User: My target is the small ribosomal subunit protein uS3 from Desulfotalea psychrophila: MGQKVNPLGIRLNITRTWDSVWYADKDYSTFLIEDQKIRKFLKKRLSHAGLSSVKIERTGEQVRIKLFTARPGIVIGKKGAEIEILKRELEKLVSRKVTLDIQEVRRPEADAQLVADNIAQQLARRVAFRRAMKKAVSSALRFGVQGIKIACSGRLGGAEMSRCEWVREGRVPLHTLRADVDYALSESHTTYGIIGVKVWIFKGEVLSDKDKGAVAQ

My starting design is a 67-residue minibinder: SNEEKIDKYEEIMDILQPFIVIAEDKMIEGKKEGDKEKYEKFAKIYNKLYEIDDEVHRLQLEAIYQQ

Here is the predicted structure of the unmutated complex.
């Protein structure tokens, strides 16, 4: 399958304009670097709470950060103590006022990033890689996803040579942008090197109101 | 119930997991040591453990799909 497309990775800049390239490039580069600092910091800082995604919005001198987490209580902390510490740490990192919004991921077993991160953690603790993949597949299907694909690449099981192994259950329509395919990549740092973990979760096709009317006909 | 079956199949595969890891580690040791007999012995054990694990997983998937 040489036409497999990463549904989230192919569109680096979904909505962009080139009209103010030189000045916009200058500000864009600064904000892009800051966004990467924020994402890297949060991934490390909140690994224990399960961080699915980070949405960053910039309005004037403010940065609004929306965190999607499996365990919002851990992020907020007792009486909000932890979220206040996190807010201050982020404000030091970017030297701007930060607003935090915490959103719960209700089905972590159907969230591609959380599944990928969980598998990566298991591989670092020397769980058998096929078992970790099978467990994630069964759990996702139990929680009602229409399809799931998992691929692990690297020195699987400490093998001398790197290889890629994958499992797939249900439907994963990777050739259409209208499918609700949640994709994530995680890295496991094992004693034998890095194992890449890719997860695709298909939750259902996204239909516009126009398409829904045509189907009903 | 199918919920109980799914949980029991999961438990069986969880029990197998550490033995699969041990067998794999011993295969790697045998290969590094140039011990062909050790490698082949644990490769056989590894493959048999995964045959069982695969069959249990198929049964679990059948129970999941029937919900």

How does it sit on the target?

Expert: Two binder helices lie against a strongly basic surface. On the first, Glu3 and Asp7 pair with target Arg142, and Glu10 and Asp14 with target Arg131. On the second, Asp53 and Asp54 pair with target Lys134, while later turns meet the target's Ser138, Leu141 and Glu169. All structures and effects discussed here come from computation, not experiment.

User: Binder Ile28, in the first helix, rests on target Gly158. Could you tell me whether I28E tends to improve or spoil predicted binding?

Expert: It seems to do neither, so the starting design remains the incumbent. Glutamate finds no lasting partner, suggesting that the glycine contact contributes little.

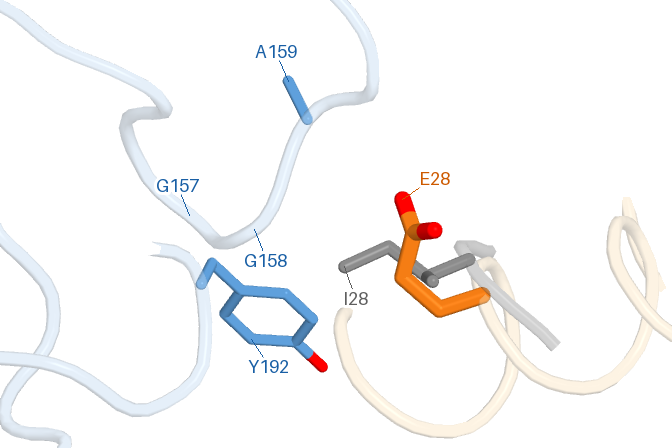
I28E is shown near target Gly157, Gly158, Ala159 and Tyr192, with the old side chain gray, the new one orange and target residues blue. In every panel, a dashed line is a polar contact in that particular model; the discussion ignores those that don't recur across predictions.

User: Binder Leu61, in the second helix, leans on target Glu169. Should I expect L61A to boost binding?

Expert: No, expect a steep decline. The mutant cannot be placed reliably, so its contacts are unknown. Alanine may be too small to supply leucine's packing.

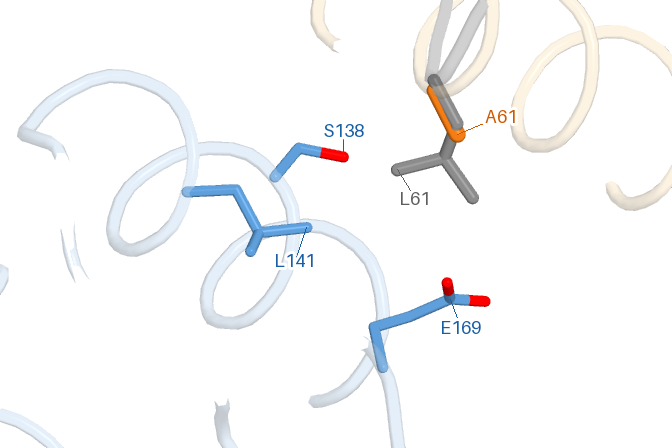
L61A is laid onto the incumbent's pose beside target Ser138, Leu141 and Glu169.

User: Binder His57 lies against target Lys134, hydrogen-bonding to its backbone and to target Ser138. Does H57W bring stronger predicted binding than the incumbent's?

Expert: Yes, much stronger binding is predicted, and this mutant becomes the incumbent. Trp57 keeps those interactions and also reaches target Val137 and Glu169. Elsewhere, binder Tyr65 gains target Leu141, while binder Met13 eases off target Arg131. The larger ring probably covers more surface while still offering a hydrogen-bond donor.

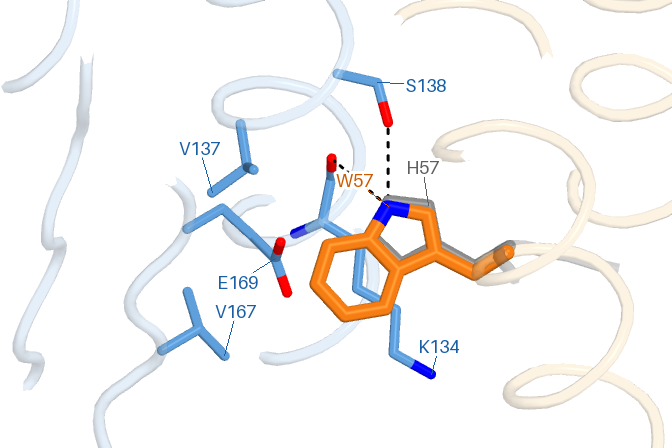
H57W is shown among target Lys134, Val137, Ser138 and Glu169.

User: Binder Ile64, late in the second helix, touches target Ser138 and Leu141. Characterise the effect of I64V.

Expert: Unfavourable: predicted binding suffers. Valine keeps target Leu141 and meets Arg142 but loses Ser138. The shorter side chain probably fills this space less well.

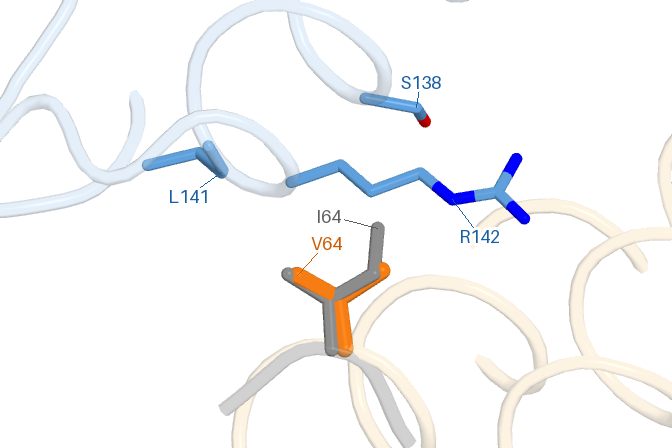
I64V is shown beside target Ser138, Leu141 and Arg142.

User: D54N/I64V combines that change with replacing binder Asp54, which forms a salt bridge with target Lys134. We are deciding what to keep, so should this mutant bind worse than the incumbent?

Expert: Yes, it is predicted to bind worse. Asn54 hydrogen-bonds to the lysine, Val64 touches only target Leu141, and binder Leu61 gains target Ser138. Since I64V alone already hurts, the cost of removing the charge is unclear.

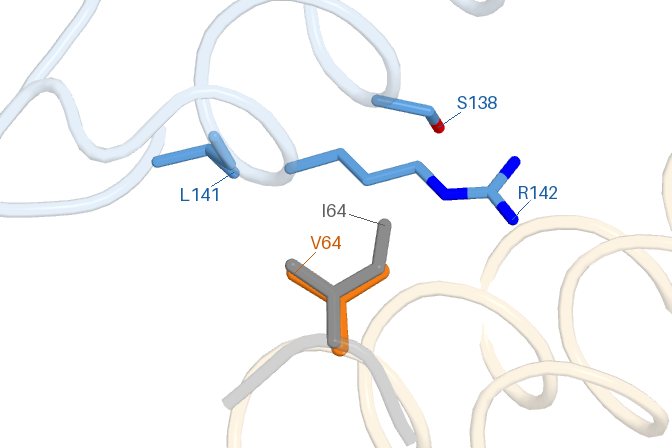
The I64V change of this pair appears with target Ser138, Leu141 and Arg142.

User: Binder Tyr50, in the second helix, lies against target Arg130. Would Y50E be a gain or a loss?

Expert: A predicted gain, so the incumbent now carries Y50E/H57W. Glu50 forms a salt bridge with that arginine, which apparently suits an opposite charge better than an aromatic ring.

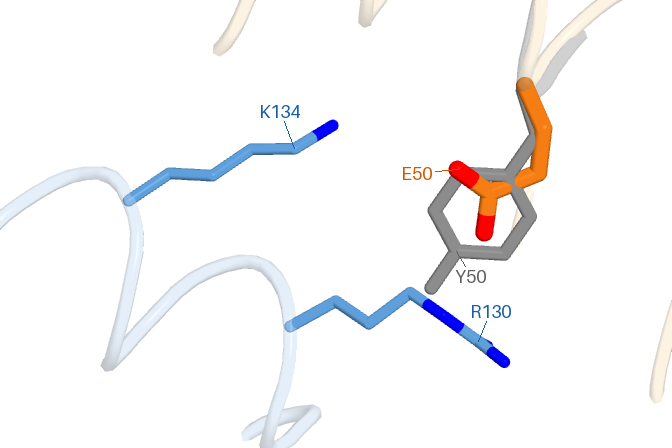
Y50E is shown with target Arg130 and Lys134.

User: Binder Met13, in the first helix, only grazes target Arg131. I would like to know whether M13W tends to improve or spoil binding.

Expert: It tends to spoil predicted binding badly. Trp13 presses against target Arg131, Lys134 and Lys135, but binder Glu10 loses its salt bridge to that arginine. The bulk probably disturbs charge pairing worth more than the added packing.

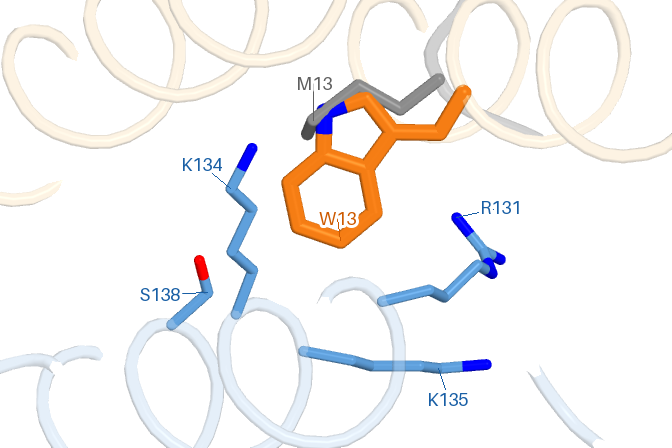
M13W is shown with target Arg131, Lys134, Lys135 and Ser138.

User: Binder Glu24 has no stable partner, while Tyr65 touches target Leu141 and hydrogen-bonds to target Glu169 and the Gly170 backbone. Should I expect E24Q/Y65R to boost binding?

Expert: No, expect essentially no difference, and the incumbent stays. Gln24 brushes target Gly157, Arg65 holds nothing steadily, and binder Glu50 gains a salt bridge to target Lys134. Either the tyrosine is dispensable or gains offset its loss.

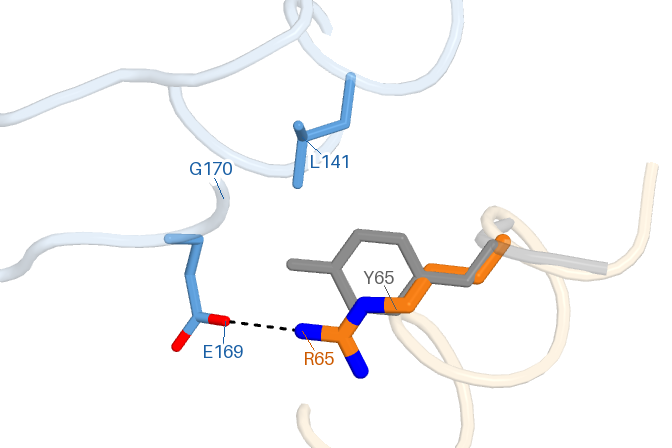
Y65R is shown near target Leu141, Glu169 and Gly170.

User: In the binder's first helix, Lys8 makes no lasting contact and Gln17 rests on target Arg131. Does K8E/Q17D bring stronger predicted binding?

Expert: No, predicted binding weakens. Asp17 still touches that arginine, binder Met13 regains it, and binder Glu50 pairs with target Lys134. These contacts do not explain the decline.

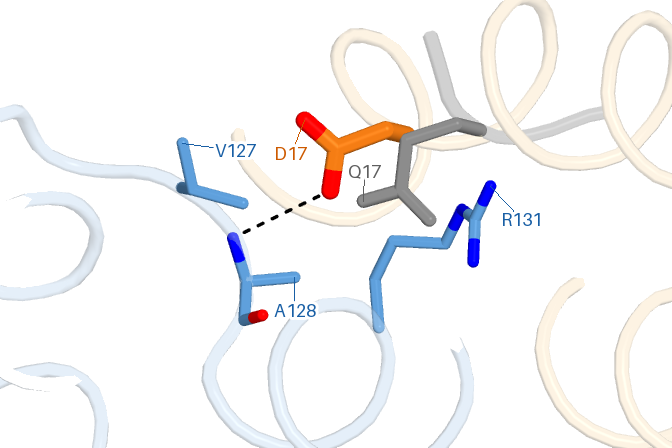
Q17D is shown with target Val127, Ala128 and Arg131.

User: Starting again from binder Gln17 on target Arg131 and the unpartnered binder Glu24, characterise the effect of Q17D/E24Q.

Expert: Neutral: predicted binding is about the same, and neither change is kept. Asp17 stays on the arginine and hydrogen-bonds to target Ala128's backbone, while Gln24 meets target Gly157. Binder Met13, Val21 and Asp25 gain target Arg131, Ala128 and Arg126 respectively, but binder Tyr65 loses its bond to target Gly170. Extra contacts need not make a better design.

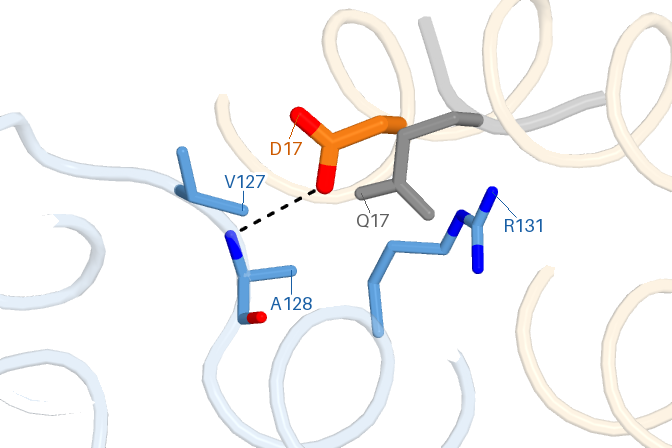
The Q17D change of this pair appears beside target Val127, Ala128 and Arg131.

User: Neither Ile22 nor Glu24 of the binder steadily touches the target. To help us choose, should I22K/E24Q bind worse than the incumbent?

Expert: No, it is predicted to bind about the same, so the incumbent stands. Lys22 finds no partner and Gln24 just skims target Gly157, leaving the interface much as it is.

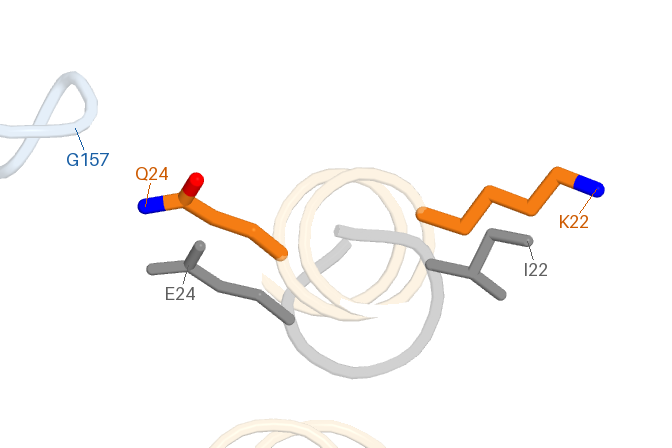
I22K/E24Q is shown with target Gly157.

User: Binder Asp53 forms a salt bridge with target Lys134, while binder Glu24 remains unpartnered. Would E24Q/D53A be a gain or a loss?

Expert: A predicted gain, and both changes join the incumbent. Ala53 gives up the bridge, and Gln24 settles on target Gly157. Binder Met13 gains target Arg131 and binder Gln17 gains target Val127 and Ala128, though binder Glu3 loses target Arg142. Perhaps Asp53 is redundant beside Asp54, and the first helix now seats better. Earlier mutants containing E24Q are neutral, which points toward D53A, but neither change is tested alone.

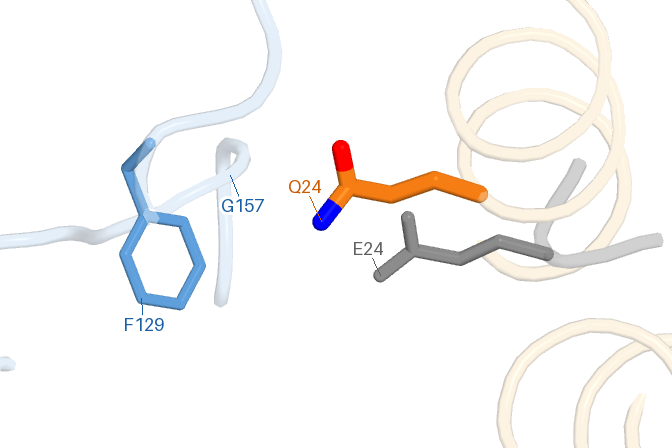
E24Q is shown near target Phe129 and Gly157.

User: Binder Ile20 grazes target Ala128, and binder Asp54 pairs with target Lys134. Could you tell me whether I20M/D54Y tends to improve or spoil binding?

Expert: It tends to spoil predicted binding severely. No dependable bound arrangement emerges. Replacing the lysine's remaining acidic partner with a bulky ring is a plausible cause, although I20M may contribute.

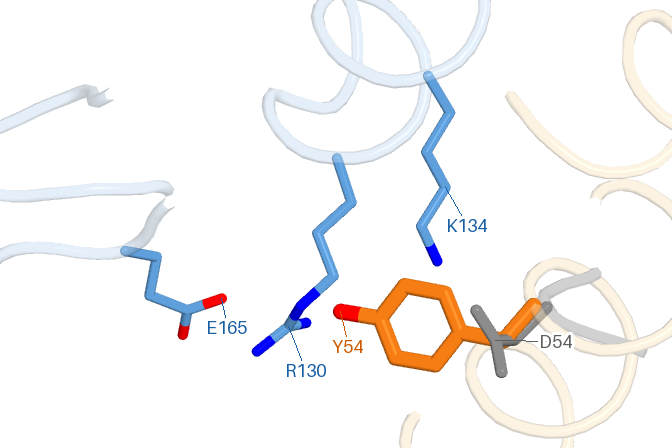
D54Y is laid onto the incumbent's pose near target Arg130, Lys134 and Glu165.

User: Binder Glu50 lies along target Arg130 and forms a salt bridge with it. Should I expect E50W to boost binding?

Expert: No, expect a large decline. Trp50 touches target Ala128, Arg130 and Arg131, but the binder shifts. Its Tyr46 loses a hydrogen bond to target Arg130, and its Gln17 and Ile64 leave target Ala128 and Arg142 respectively. Glutamate outperforms both aromatic residues here, probably through its charge.

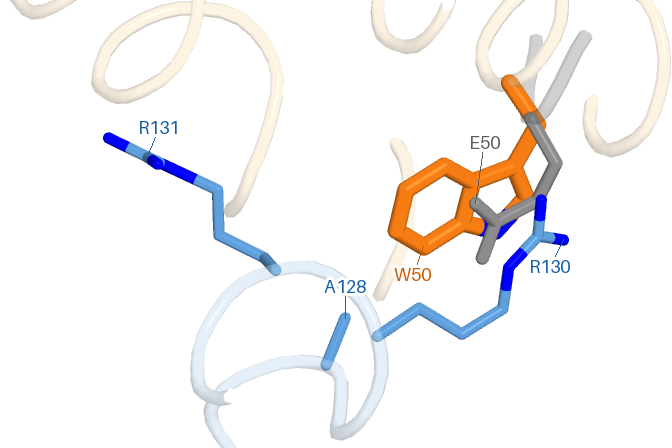
E50W is shown with target Ala128, Arg130 and Arg131.

User: Binder Glu10 pairs with target Arg131 and touches target Lys135, while binder Val21 rests on target Ala128. Does E10Q/V21D bring stronger predicted binding?

Expert: No, predicted binding weakens greatly. Gln10 merely brushes the lysine, and Asp21 the alanine. Binder Met13 and Gln17 lose packing, although binder Glu3 regains target Arg142. Losing a salt bridge and putting charge against a nonpolar residue could both hurt, but their shares cannot be separated.

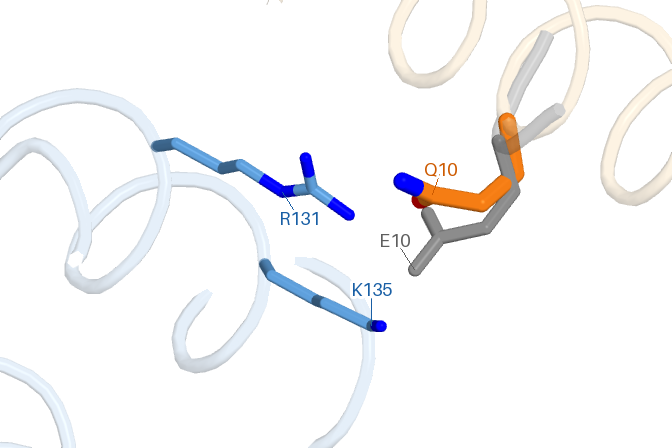
E10Q is shown with target Arg131 and Lys135.

User: Binder Asp14 also forms a salt bridge with target Arg131. Characterise the effect of D14I.

Expert: Strongly unfavourable: predicted binding suffers, and the mutant has no trustworthy placement. Isoleucine cannot pair with arginine, so the change probably removes an anchor of the first helix.

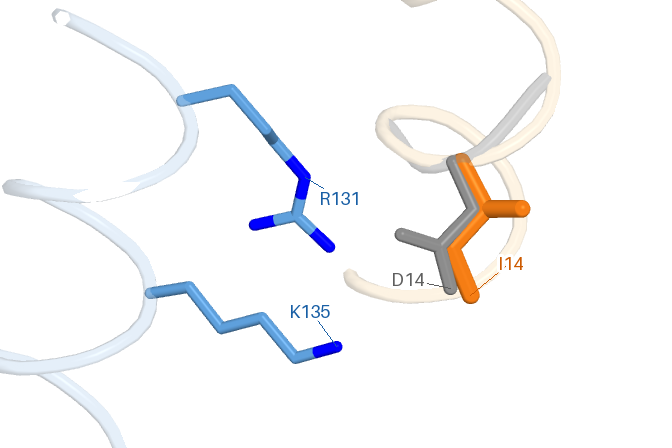
D14I is laid onto the incumbent's pose beside target Arg131 and Lys135.

User: Which design is best overall?

Expert: The incumbent carrying E24Q/Y50E/D53A/H57W is predicted to bind far better than the start, with a confidently modelled interface. Its sequence is: SNEEKIDKYEEIMDILQPFIVIAQDKMIEGKKEGDKEKYEKFAKIYNKLEEIADEVWRLQLEAIYQQ

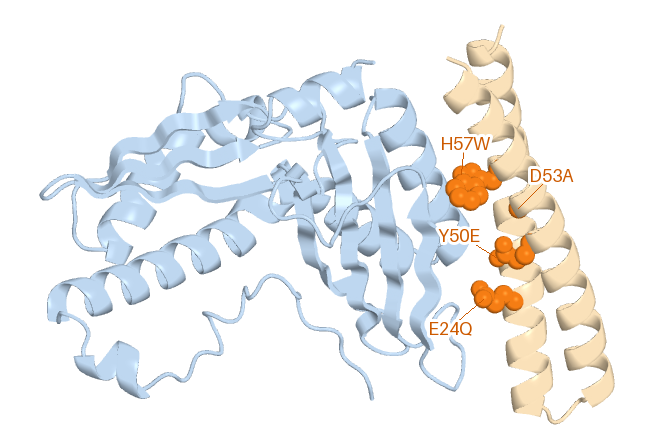
The final complex shows the target in pale blue and the binder in pale orange, with side chains that differ from the start as orange spheres.

User: What does this target want from a binder?

Expert: The predictions favor well-placed acids: binder Glu10 and Asp14 facing target Arg131, Glu50 facing target Arg130, and Asp54 facing target Lys134. Single changes support positions 14 and 50, while the evidence for 10 and 54 is less direct. Not every acid is needed, since the design improves with neutral residues at 24 and 53 together.

They also favor substantial packing from binder Trp57, Leu61 and Ile64 across the target's Val137, Ser138, Leu141 and Glu169, with position 57 keeping its hydrogen bonds. Binder positions 22, 28 and possibly 65 appear more tolerant.

They disfavor shrinking binder residues 61 or 64, tryptophan at 13 or 50, isoleucine at 14, and the pairs K8E/Q17D, I20M/D54Y and E10Q/V21D. Bulk seems to help where it preserves polar interactions, and to hurt where it displaces a salt bridge.